# Designing a minibinder for the Bartonella killer protein

The target is the killer protein from Bartonella: MAIVSFKHKGLKLFFETGSHKGIQSAHAKKLANILVILDTISSPEQVTIKSYRLHALTGDLKGYWSMRVSANWRVTFRFIGTDIELVDYQDYH

The starting binder is: DAKRFARLFFLLRIFKRFLFDDDDDDDDGDNGDDRREEASFIFQLLYKKFRPSDHRAFIRLFLSL

Predicted complex (target, then binder):
């Protein structure tokens, strides 16, 4: 139950150091909470707070999950066993 | 060990930022319930992450933030 890899370098730096250099500072609080969640859960059923809008993606992103950062921004990731990989942070207009 | 303590400090720093960064805005939103729910959820996740022998230290550190 841990994050083992990131796709987004700025988010990785934020996770490791608290630096905002690769993220929007307005998102820092929500991203911090999302990162705690991703580093601690072992399955999607453990995310019981509906405001995160956790859901599985389809199509080209089949196997990925999405959590809401803001109206236009999402964190996406995959489970690998009980760990989480390929954490990304992206604009979903 | 050192890795365990580093992860602990990161998680506590994140939780402190949640509490600290949140208090300049009073309540433009109607989402006070969501914030309380979110904080409780994060606390429960962090609590489960610690061994039972660490729970007292976790509680003391949480209260000091």
């Amino acid at each position: 139950m841990a994050i083992v890899s990131f796709k987004h370098k700025g988010l990785k730096l934020f996770f490791e150091t608290g630096s905002h250099k690769g993220i929007q500072s307005a998102h820092a609080k929500k991203l911090a909470n999302i990162l705690v969640i991703l580093d601690t859960i072992s399955s999607p059923e453990q995310v019981t707070i509906k405001s995160y809008r956790l859901h599985a993606l389809t199509g080209d992103l089949k196997g990925y999950w999405s959590m809401r950062v803001s109206a236009n921004w999402r964190v996406t990731f995959r489970f690998i066993g009980t760990d989480i990989e390929l954490v990304d942070y992206q604009d979903y207009h | 060990d050192a890795k365990r303590f580093a992860r602990l400090f990161f998680l506590l720093r994140i939780f402190k930022r949640f509490l600290f960064d949140d208090d300049d805005d009073d309540d433009d939103g109607d989402n006070g319930d969501d914030r309380r729910e979110e904080a409780s959820f994060i606390f429960q996740l962090l609590y489960k992450k610690f061994r039972p022998s660490d729970h007292r230290a976790f509680i003391r550190l949480f209260l000091s933030l």

Structures and outcomes are computed, not measured, and reflect how a prediction model judges each mutant's interface.

## The binder's two helices

Problem: What does L45->Y, in helix 2, do to the starting binder?

Solution: It is predicted to be harmful. Binder L45 rests against target I37, T40 and I41, whereas the tyrosine mutant cannot be placed reliably. A large ring may fit this mostly aliphatic patch poorly. The starting design remains the incumbent, the best so far, on which the next mutant is built.

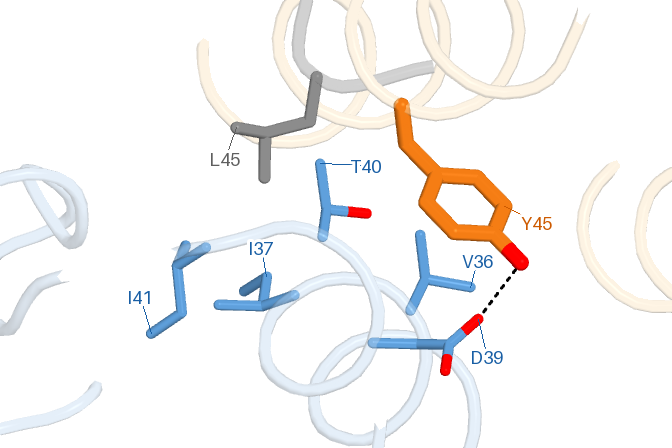
L45->Y beside target V36, I37, D39, T40 and I41, with the old side chain gray, the new one orange and target residues blue. In every panel, a dashed line is a polar contact in that particular model; a bond that most other predictions lack is treated as absent in the text.

Problem: How do R7->Y and F10->W fare together in helix 1?

Solution: The pair is predicted to be harmless but brings no gain, so it is not kept. Binder position 7 trades its salt bridge with target D39 for a hydrogen bond, while binder K49 picks up a bridge to D39. Binder F10 lies against target F15, but W10 only grazes target F14. The replacement bridge may offset the losses.

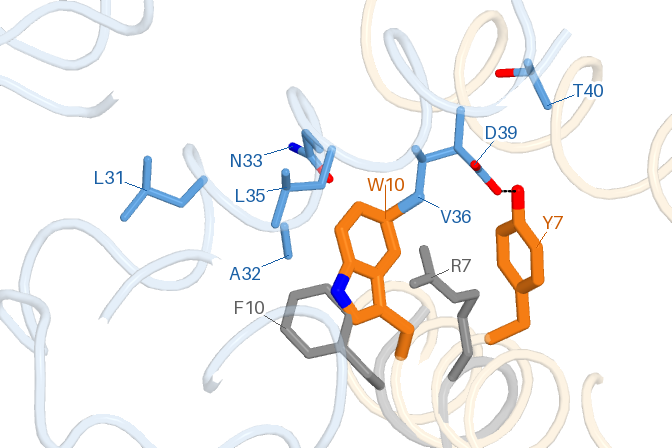
R7->Y and F10->W near target L31, A32, N33, L35, V36, D39 and T40, with the old binder laid onto the new pose.

Problem: What about E38->Q with A39->N in helix 2?

Solution: This mutant is predicted to be helpful and becomes the incumbent. Binder E38 forms a salt bridge with target K30 and hydrogen bonds with N33 and Y52. Q38 instead bonds to target S51 and leans on I49 and Y52. Binder N39 brushes target N33, where alanine has no steady contact. Binder D28 takes over the bridge to K30, which may make the charge at 38 dispensable. Neither substitution can be credited alone.

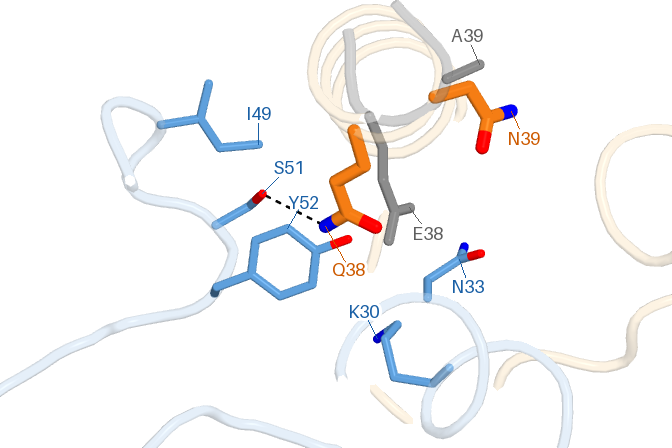
E38->Q and A39->N with target K30, N33, I49, S51 and Y52.

Problem: What follows from E37->L and K49->R, further apart along helix 2?

Solution: The predicted effect is harmful, and the incumbent stays. Binder E37 sits against target I49, which L37 scarcely reaches. R49 exchanges lysine's hydrogen bond to the target backbone at T40 for bonds at M1 and D39. Elsewhere, despite some new contacts, binder I14 leaves target V36 and binder D28 loses its bridge to K30. Those losses may outweigh the gains.

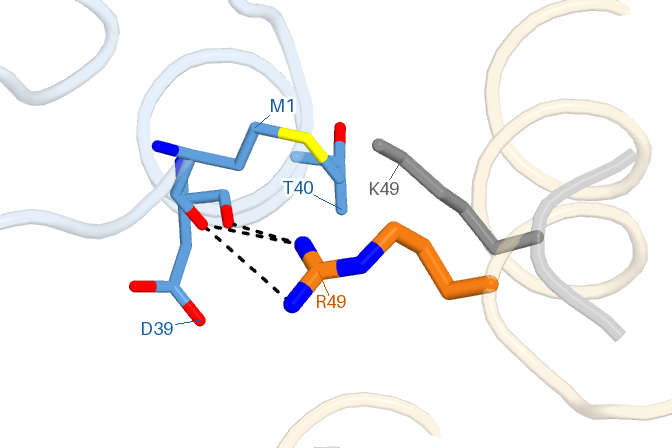
K49->R with target M1, D39 and T40.

## The acidic loop and the patch around target V36

Problem: What happens when D28->T removes a charge from the binder's loop?

Solution: The substitution is predicted to be helpful and is carried forward. Binder T28 keeps the backbone hydrogen bond to target R68 and lies against K30, giving up the salt bridge there and the contact with S70. Binder R35 also no longer sits near target K29. Relief of that repulsion between positive charges may contribute.

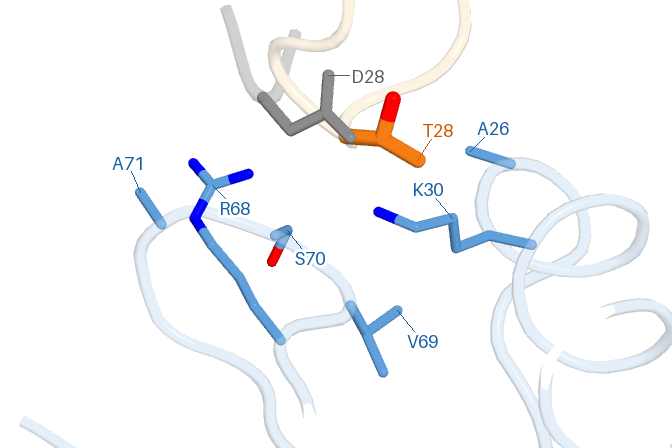
D28->T with target A26, K30, R68, V69, S70 and A71.

Problem: How does the interface respond to I14->F in helix 1?

Solution: It is predicted to be helpful, giving a new incumbent. Binder I14 touches target F15, A32 and V36. The phenylalanine keeps these and also reaches target F14 and L35. Its broader surface probably fills this hydrophobic patch more completely and shields it from water.

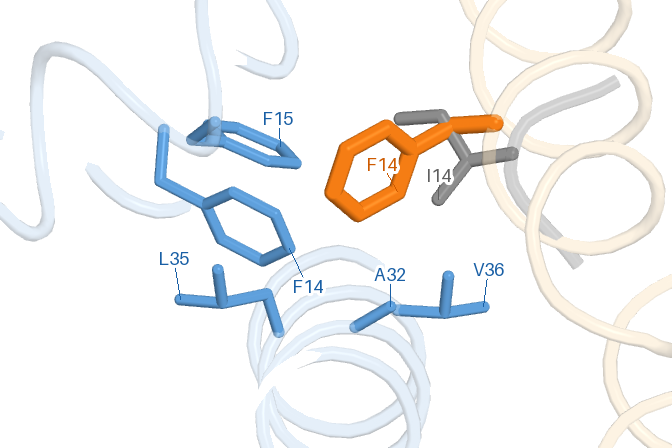
I14->F with target F14, F15, A32, L35 and V36.

Problem: What comes of pairing D27->E in the loop with I42->M in helix 2?

Solution: Together they are predicted to be very harmful, and both are dropped. Binder D27 only skims the target, while I42 nestles against target N33, V36 and I37. The mutant has no trustworthy placement to inspect. Swapping a branched side chain for a flexible one at 42 is a plausible cause, but it is not tested alone.

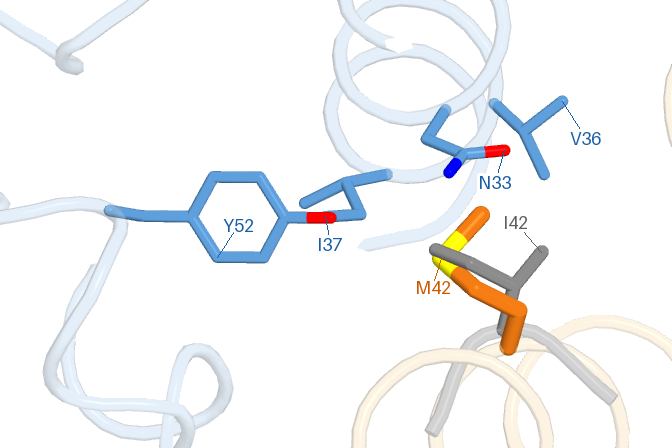
I42->M with target N33, V36, I37 and Y52.

Problem: And F15->N in helix 1 with L46->H in helix 2?

Solution: This mutant is predicted to be strongly harmful, so the incumbent stands. Binder F15 lightly touches target N33 and V36, and binder L46 rests on V36. With both replaced, the model finds no dependable arrangement. Polar side chains probably make poor cover for that valine.

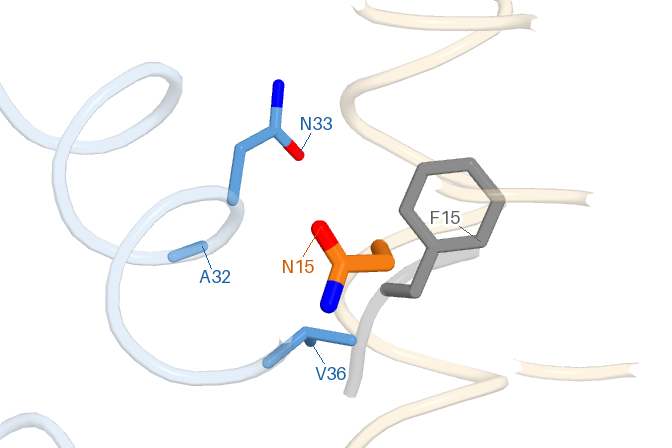
F15->N with target A32, N33 and V36.

Problem: What is the effect of R4->Q in helix 1 and D26->A in the loop?

Solution: They are predicted to be harmless, with no benefit, and are not retained. Binder position 4 has no lasting target contact in either form, and binder D26 loses only a glancing touch with target A26. These charges seem too peripheral to matter.

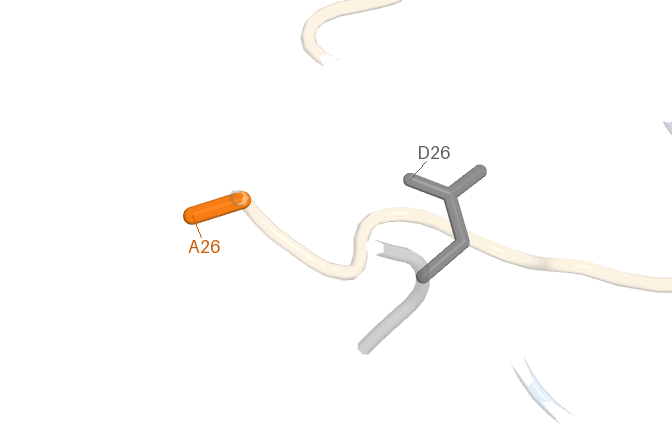
D26->A, with the old binder laid onto the new pose and no target residue near enough to draw.

## The helix faces toward target I49 and V36

Problem: How does helix 2 take Q38->R with F41->H?

Solution: The combination is predicted to be very harmful and is discarded. Binder Q38 contacts target K30, I49, S51 and Y52, while binder F41 covers target I37, V47 and I49. The mutant's position is uncertain. Arginine could repel K30, and histidine could be too polar for its aliphatic neighbours.

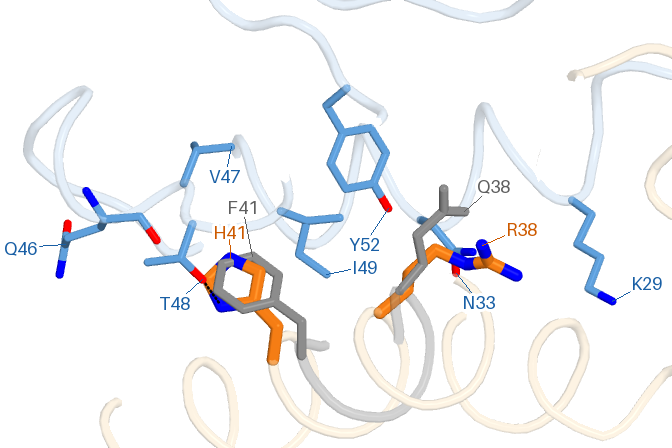
Q38->R and F41->H with target K29, N33, Q46, V47, T48, I49 and Y52.

Problem: What does shifting a side-chain branch with L11->I do in helix 1?

Solution: It is predicted to be harmful, so leucine stays. Both isomers contact target F15, V36 and D39. Further along, binder L19 loses a backbone hydrogen bond to target K29, but the local contacts do not explain the result. Isoleucine's lower preference for helices may play a part.

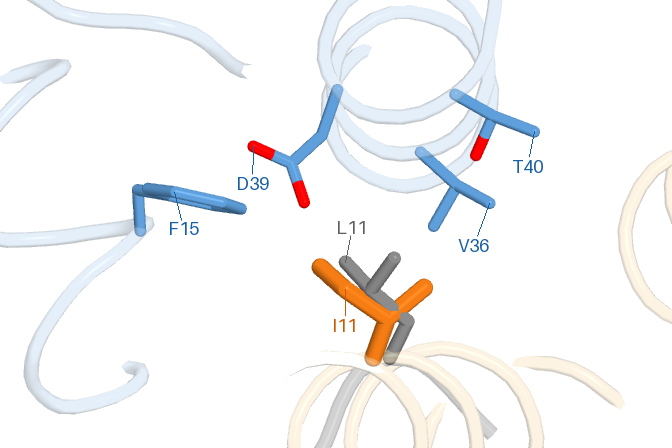
L11->I with target F15, V36, D39 and T40.

Problem: What if helix 1 receives F15->W and L19->G?

Solution: Predicted to be helpful, this pair joins the incumbent. Where binder F15 only grazes the target, W15 hydrogen bonds to N33 and lies against V36. Tryptophan offers both a ring NH and a broad nonpolar face, which may suit these neighbours. G19 loses leucine's backbone bond to target K29, but binder D21 gains a salt bridge there, and binder Q38 gains a hydrogen bond to target Y52. The credit belongs to the pair.

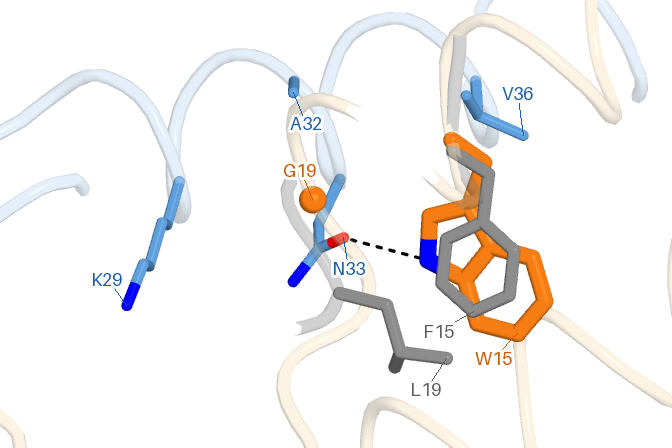
F15->W and L19->G with target K29, A32, N33 and V36.

## The surface around target I37

Problem: How does L45->F, a ring without tyrosine's hydroxyl, fare in helix 2?

Solution: It is predicted to be harmful and is set aside. Binder F45 keeps target I41 and gains T40 and Q46, but leaves I37, while binder F41 loses target V47. Since both aromatics fare worse than leucine, shape is a likelier cause than the hydroxyl.

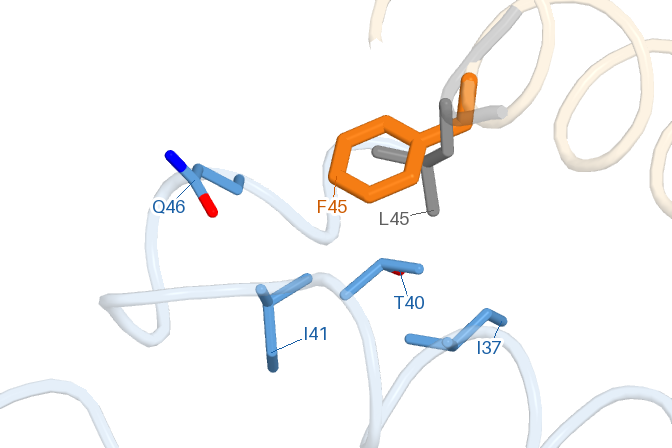
L45->F with target I37, T40, I41 and Q46.

Problem: What happens when F41->H accompanies L45->F?

Solution: The mutant is predicted to be very harmful, and the incumbent holds. Binder H41 retains only target I49, and F45 touches target I41 and Q46, so neither covers I37. The drop exceeds that of L45->F alone, suggesting that histidine adds its own cost in this setting.

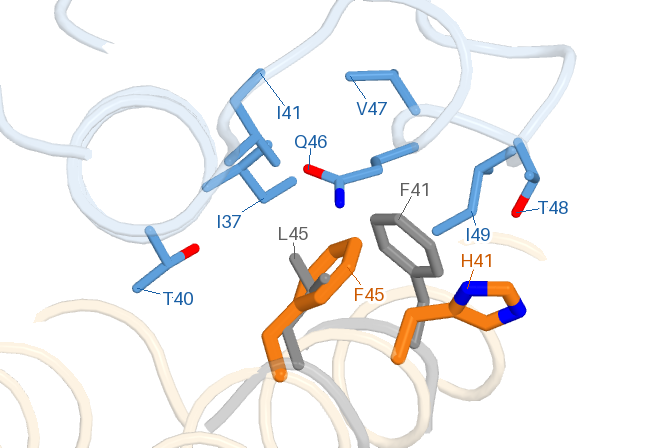
F41->H and L45->F with target I37, T40, I41, Q46, V47, T48 and I49.

Problem: What about removing a ring from each helix with F10->I and F41->V?

Solution: This is predicted to be harmless, about level with the incumbent, which stays. Binder I10 loses touch with target F15, and V41 keeps target I49 but not I37 or V47. New contacts from binder G19 and Q38 to target N33 may compensate. Valine gives up the same contacts as histidine, so histidine's cost may stem from its polarity.

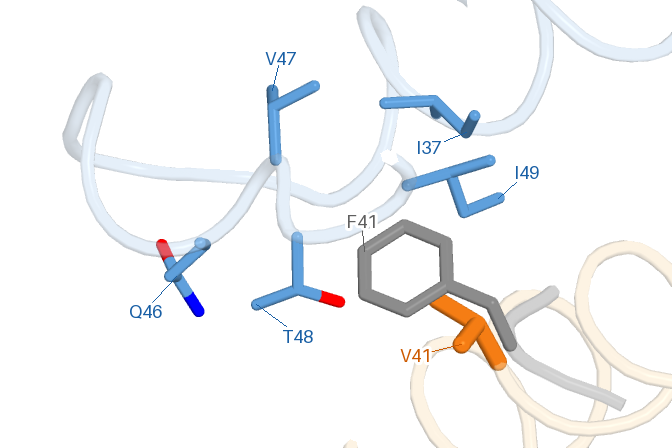
F41->V with target I37, Q46, V47, T48 and I49.

## The target loops at S51, Y52 and G18

Problem: What does lengthening an acid with D34->E do in helix 2?

Solution: The predicted effect is neutral, and the substitution is not adopted. Either binder residue only just reaches target S51. Binder D30 gains a salt bridge to target K30 and T28 adds contacts, while binder Q38 loses its hydrogen bond to target Y52. These shifts may cancel.

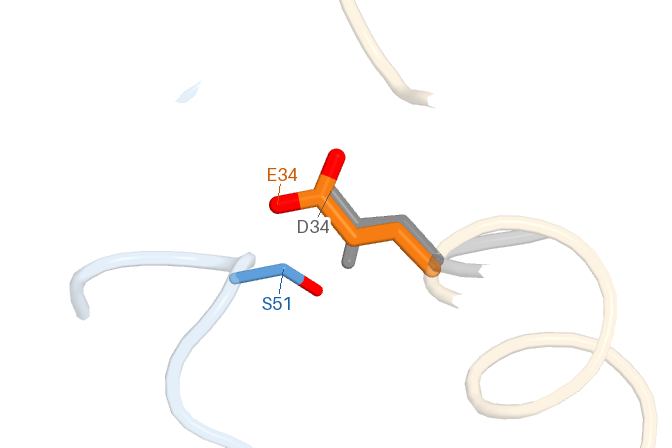
D34->E beside target S51.

Problem: How do D21->Q in the loop and I42->Y in helix 2 turn out?

Solution: They are predicted to be harmful and are left behind. Binder Q21 cannot keep the salt bridge to target K29. Y42 holds target N33 and I37 but trades V36 for I49, and hydrogen bonds to Y52 as binder Q38 loses contact with it. Either the missing charge or the crowding could be responsible.

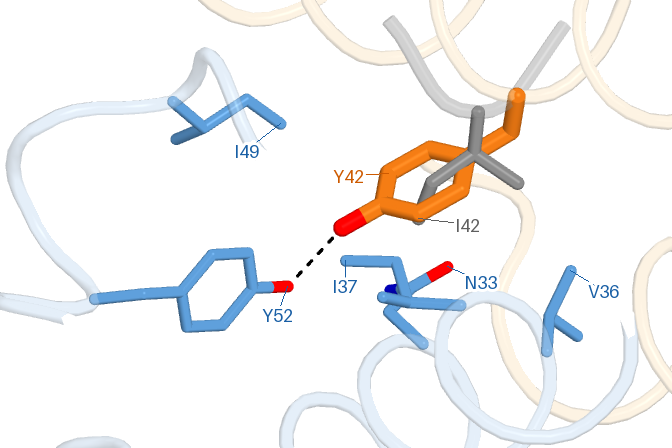
I42->Y with target N33, V36, I37, I49 and Y52.

Problem: What results from F18->H in helix 1 with L45->F in helix 2?

Solution: This pairing is predicted to be harmful, leaving the incumbent in place. Binder H18 touches target F14 and G18, as phenylalanine does. Binder F45 again leaves target I37, and F41 again loses target V47. The result resembles L45->F alone, so that substitution probably accounts for it.

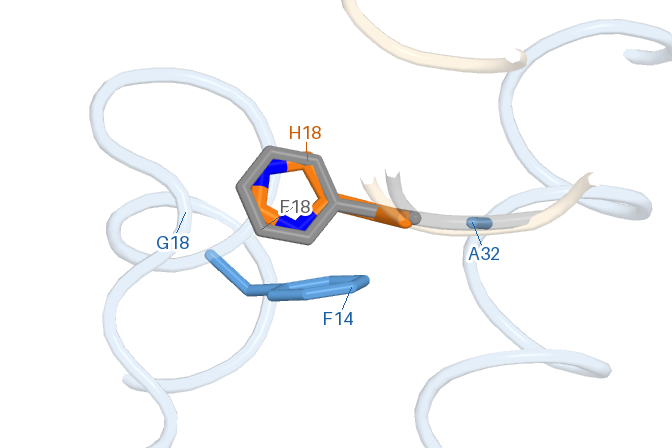
F18->H with target F14, G18 and A32.

## The whole interface

The best design carries I14->F, F15->W, L19->G, D28->T, E38->Q and A39->N. Its interface is confidently modelled and is predicted to be far better than the starting one.

Its sequence is: DAKRFARLFFLLRFWKRFGFDDDDDDDTGDNGDDRREQNSFIFQLLYKKFRPSDHRAFIRLFLSL

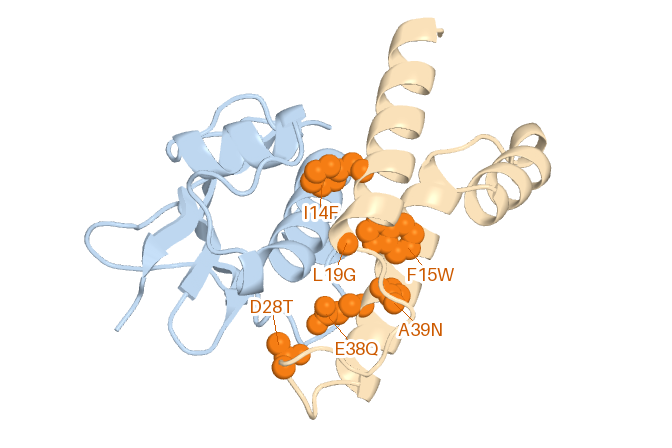
The final complex, with the target pale blue, the binder pale orange and side chains that differ from the start as orange spheres.

What does this target want from a binder? The predictions favor hydrophobic cover for target F15, V36, I37 and their neighbours. On binder helix 1, that means leucine at 11, phenylalanine at 14, and tryptophan at 15, tested together with glycine at 19. On helix 2, they favor keeping aliphatic I42, L45 and L46, with a nonpolar residue at 41, where valine is tolerated alongside F10->I.

Around this core, the favored design has glutamine at 38, introduced with N39, bonding to target S51 and Y52, and neutral threonine at 28. Binder R7 and D21 pair with the opposite charges of target D39 and K29, though the bridge from R7 appears replaceable.

The predictions argue most directly against aromatics at binder position 45, isoleucine at 11 and histidine at 41. From paired substitutions only, they also caution against methionine or tyrosine at 42, arginine at 38, and polar replacements at 15 and 46, where the binder faces target V36.